Minibinder variants against Arabidopsis ABCG3

The starting design is a helical minibinder of 91 residues with no reliably predicted placement on its target, ABC transporter G family member 3 (ABCG3) of Arabidopsis thaliana. All structures here, and the binding outcomes drawn from them, are computed rather than measured.

Target: IAWKDLTVTMKGKRKYSDKVVKSSNGYAFPGTMTVIMGPAKSGKSTLLRALAGRLPPSAKMYGEVFVNGSKSHMPYGSYGFVERETQLIGSLTVREFLYYSALLQLPGFLFQKRSVVEDAIQAMSLSDYANKLIGGHCYMKGLRSGERRRVSIARELVMRPHILFIDEPLYHLDSVSALLMMVTLKKLASMGCTLVFTIYQSSTEVFGLFDRICLLSNGNTLFFGETLACLQHFSNAGFPCPI

Starting design: SPEEAWEDELELARKIIRLNRELFRALLLASQGDPEEALRKIEDLERKIEELEDEIGKYSPLRAKYLREEVEKLREWIEYIRKLIEELLRE

Each step mutates the incumbent, the best design so far, and is compared with it.

Step 1. Binder Ile17 and Arg21, both in helix 1, have no defined partners yet. What do Ile17→Gln and Arg21→Val do together? Prediction: Computed binding goes down, and the starting design stays. Neither version settles on the target, so contacts cannot explain the difference.

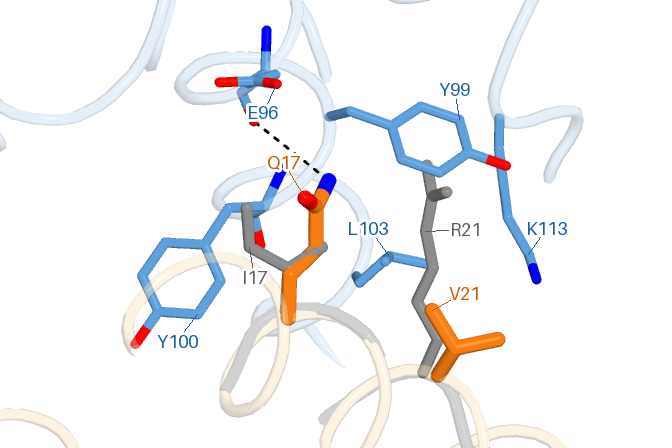
Ile17→Gln and Arg21→Val, with the old binder laid onto the new pose, old side chains gray, new ones orange, and target Glu96, Tyr99, Tyr100, Leu103 and Lys113 blue. These views use one predicted model apiece and draw its polar contacts as dashes; the description keeps to bonds found in a majority of the models.

Step 2. Binder Asn20 and Ser31, also in helix 1, likewise lack defined partners. What follows from Asn20→Thr with Ser31→Lys? Prediction: The variant is predicted to bind far more tightly and becomes the incumbent. It now has a definite placement, with Thr20 against target Ser91, while Lys31 rests on target Leu103 and hydrogen-bonds to its backbone. Threonine's methyl group and lysine's reach may both help, but their shares cannot be separated.

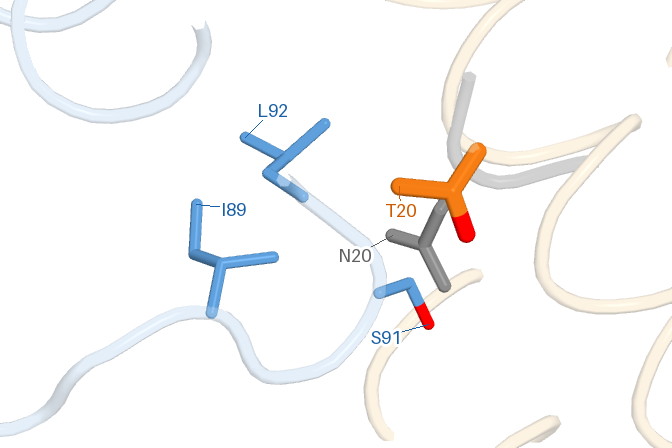
Asn20→Thr with target Ile89, Ser91 and Leu92.

Step 3. Binder Leu84, in helix 3, only grazes target Leu104. How does Leu84→Met fare? Prediction: Predicted affinity is about the same, and leucine stays. Met84 and binder Tyr80 both settle against Leu104, but the binder loses contacts with target Tyr99 and Tyr139, so gains and losses may cancel.

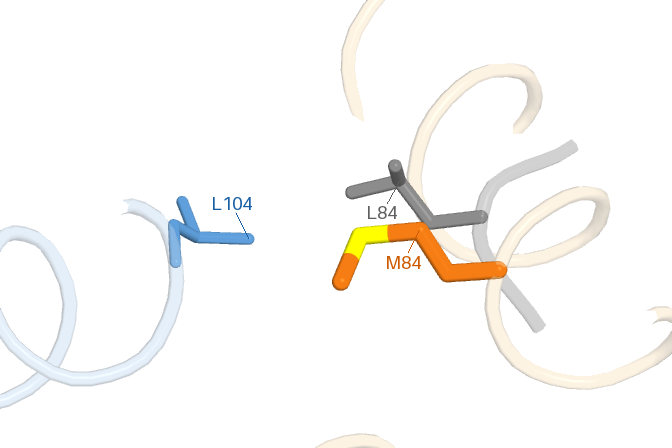
Leu84→Met with target Leu104.

Step 4. Binder Leu10, in helix 1, brushes target Tyr139. What does Leu10→Glu do? Prediction: Computed binding is essentially unchanged, and the incumbent stands. The glutamate finds no lasting partner, which suggests that leucine's light touch contributes little.

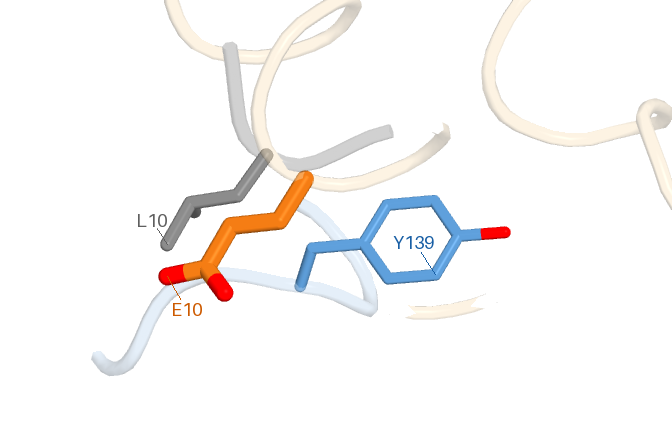
Leu10→Glu with target Tyr139.

Step 5. In helix 1, binder Thr20 lies against target Ser91, and binder Leu27 against target Leu103 and Leu104. What happens with Thr20→Asn and Leu27→Tyr? Prediction: The modelled interaction gets far weaker, and neither mutation is kept. The binder no longer has a dependable placement. Tyrosine may be too bulky for the leucine patch, asparagine may fit poorly beside Ser91, or both.

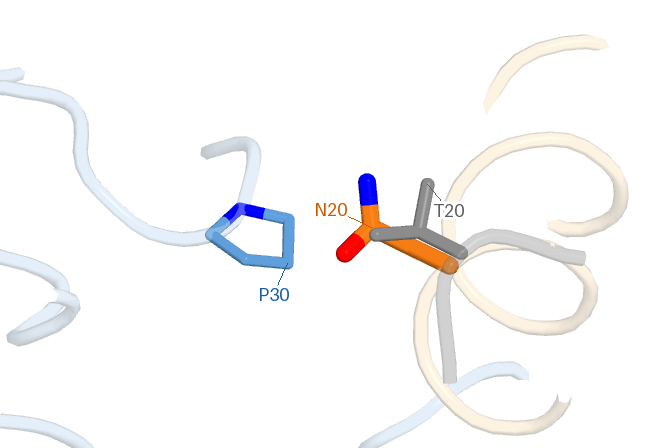
Thr20→Asn with target Pro30, the old binder laid onto the new pose.

Step 6. Binder Trp77, in helix 3, contacts target Ile89 and Leu104. What if Trp77→Tyr accompanies Thr20→Asn, beside target Ser91? Prediction: Predicted affinity is far lower, so the incumbent stays. Placement again becomes uncertain. The mutation shared with step 5 casts suspicion on Asn20, but it is never tested alone, and tyrosine's smaller ring may also cover the hydrophobic surface less well.

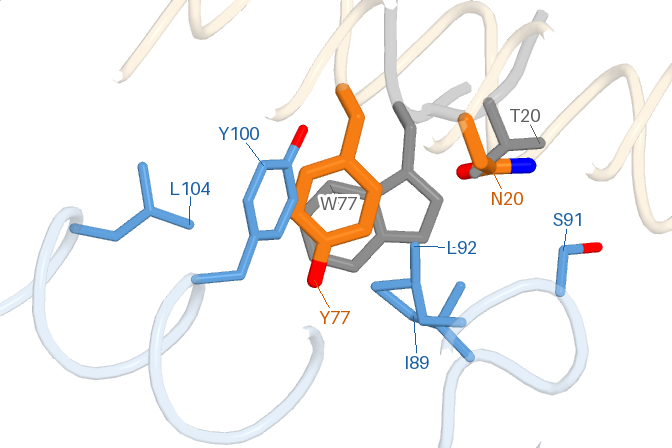
Trp77→Tyr and Thr20→Asn with target Ile89, Ser91, Leu92, Tyr100 and Leu104.

Step 7. Binder Leu10 still just reaches target Tyr139. How does Leu10→Gln compare? Prediction: Computed binding goes up, giving a new incumbent. Gln10 hydrogen-bonds to the backbone of target Cys138 and Met140 and leans on Met140. Binder Ile17 gains target Leu133 and Tyr139, and binder Thr20 hydrogen-bonds to target Ser91, although binder Trp6 and Glu9 let go of Tyr139. Unlike leucine or charged glutamate, glutamine has a side chain that donates hydrogen bonds, which probably suits this loop's backbone.

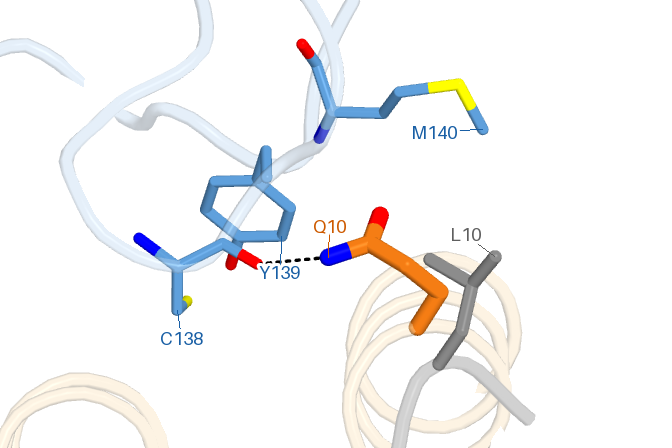
Leu10→Gln with target Cys138, Tyr139 and Met140.

Step 8. Binder Glu9, in helix 1, now has no consistent target partner. What comes of Glu9→Phe? Prediction: The variant is predicted to bind more weakly and is set aside. Phe9 meets target Cys138, and binder Glu69 and Glu70 engage target His137 as binder Tyr66 leaves it. The large ring may shift the binder unfavorably along this loop.

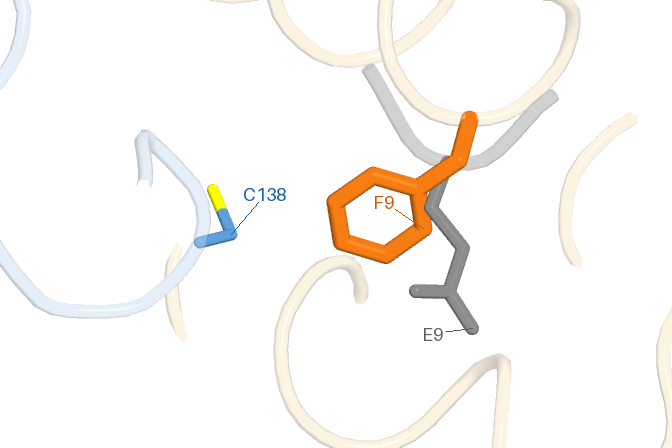
Glu9→Phe with target Cys138.

Step 9. Binder Ile16, in helix 1, lightly touches target Ser91 and Tyr139. What is the effect of Ile16→Leu? Prediction: Computed binding goes down sharply, and isoleucine stays. Leu16 skims the same residues and target Met140, so its own contacts hardly explain the drop. Binder Ile17 trades target Leu133 and Tyr139 for Met140, and binder Thr20 loses its hydrogen bond, hinting that the altered branching repositions the helix.

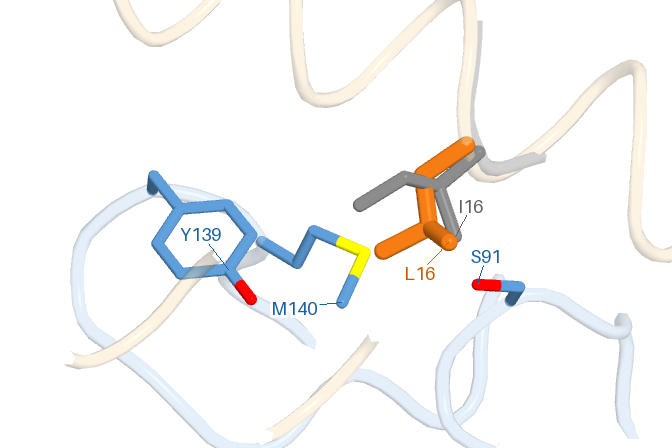
Ile16→Leu with target Ser91, Tyr139 and Met140.

Step 10. Binder Glu9 remains without a steady partner. How does Glu9→Ile fare? Prediction: Predicted affinity is lower, and the incumbent holds. Ile9 and binder Trp6 reach target Tyr139, while binder Ile17 loses both that residue and target Leu133. Adding a hydrophobic contact here is apparently not enough.

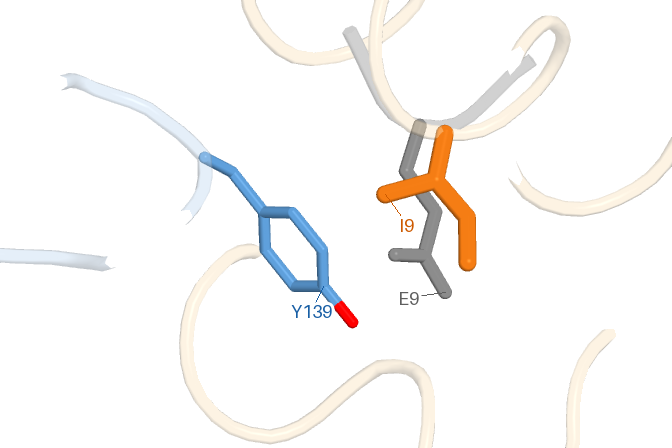
Glu9→Ile with target Tyr139.

Step 11. At the same unengaged binder position, what does Glu9→Leu do? Prediction: The modelled interaction gets stronger, and this variant becomes the incumbent. Binder Leu9, Trp6 and Gln10 gather around target Tyr139, with Trp6 also on target Cys138. Some contacts lapse, including binder Thr20's hydrogen bond, but binder Ile17 keeps target Leu133. Since isoleucine also reaches Tyr139, shape probably decides: leucine branches farther from the backbone, sits more comfortably in a helix, and is smaller than phenylalanine.

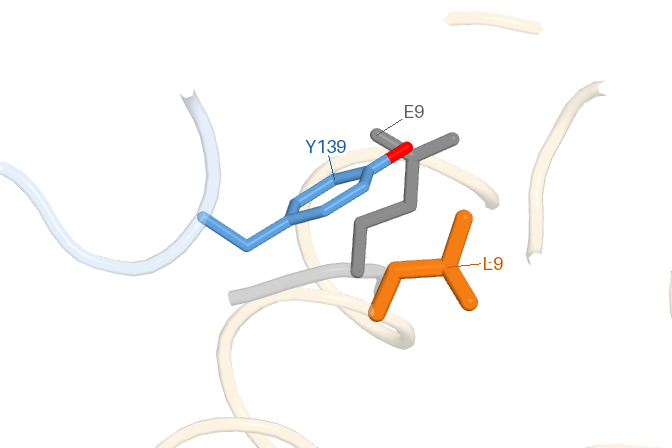
Glu9→Leu with target Tyr139.

Step 12. Binder Arg21 lies against target Glu96 and forms a salt bridge with it. What follows from Arg21→Lys? Prediction: Predicted affinity holds about level, and arginine stays. Lysine keeps the salt bridge without the packing, suggesting that either positive side chain serves.

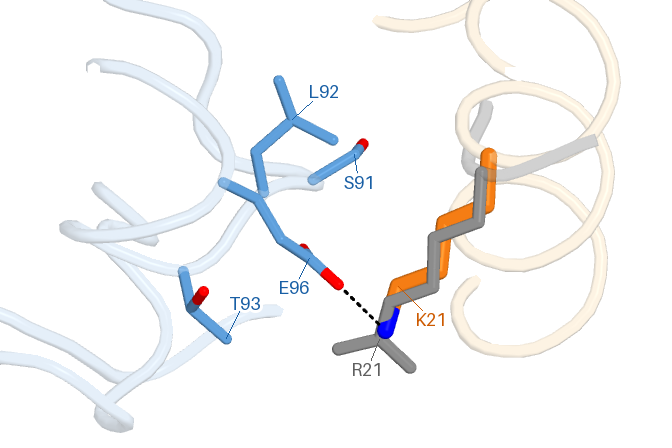
Arg21→Lys with target Ser91, Leu92, Thr93 and Glu96.

Step 13. Binder Phe24, in helix 1, sits among target Ile89, Leu92 and Tyr100. What happens with Phe24→Ser? Prediction: The variant is predicted to bind far more weakly and is dropped. The binder loses its defined placement, probably because small, polar serine cannot cover the hydrophobic patch that the ring buries.

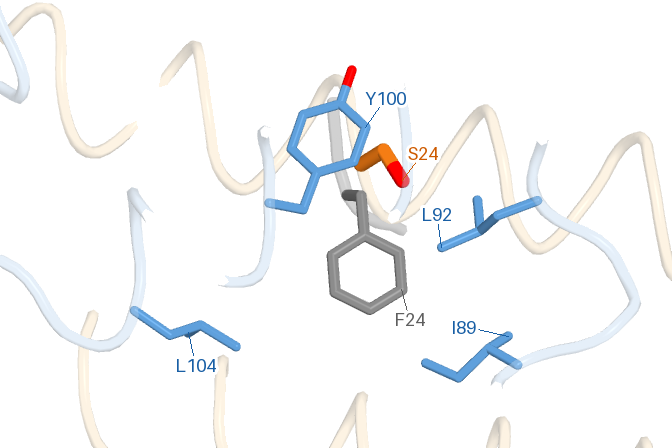
Phe24→Ser with target Ile89, Leu92, Tyr100 and Leu104.

Step 14. Binder Ala13, in helix 1, contacts target Tyr139 and Met140. How does Ala13→Trp compare? Prediction: The modelled interaction gets much weaker, so alanine stays. Trp13 reaches target Gly90, His137 and Met140, but binder Gln10, Ile16 and Ile17 each lose packing. The bulky indole likely wedges apart a close-fitting region.

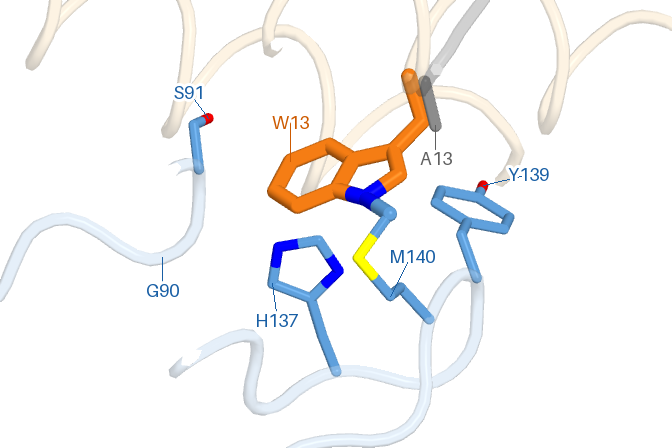
Ala13→Trp with target Gly90, Ser91, His137, Tyr139 and Met140.

The best design overall comes from step 11 and carries Glu9→Leu, Leu10→Gln, Asn20→Thr and Ser31→Lys. It is predicted to bind far more tightly than the start, with moderate confidence in the modelled interface.

Final design: SPEEAWEDLQELARKIIRLTRELFRALLLAKQGDPEEALRKIEDLERKIEELEDEIGKYSPLRAKYLREEVEKLREWIEYIRKLIEELLRE

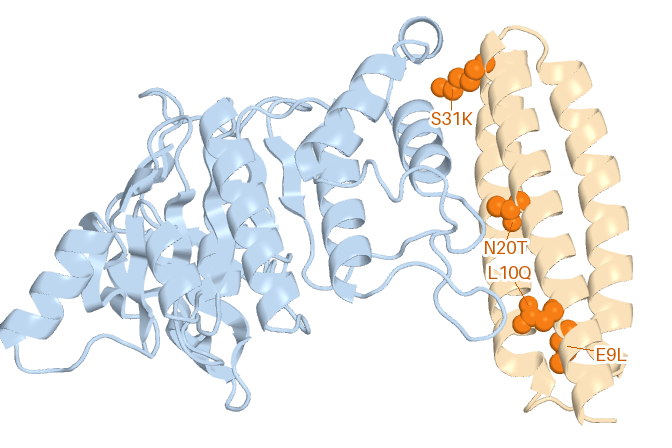
The final complex, with the target pale blue, the binder pale orange, and side chains that differ from the start as orange spheres.

Against this target, the predictions favor hydrophobic cover for Ile89, Leu92, Tyr100, Leu103 and Leu104. Binder Phe24, Leu27, Leu28 and Trp77 supply it, with the clearest evidence for Phe24. They also favor binder Thr20 and Lys31, supported as a pair, and accept arginine or lysine at position 21 opposite target Glu96.

Along the target loop from His137 to Met140, the favored binder has leucine at 9, glutamine at 10, a small residue at 13 and isoleucine at 16, with Trp6 and helix 3 adding contacts. Gln10 ends up against target Tyr139, so its earlier hydrogen bonds may not be essential. The choices to avoid, by these predictions, are phenylalanine or isoleucine at 9, tryptophan at 13, leucine at 16, serine at 24 and, less certainly, asparagine at 20.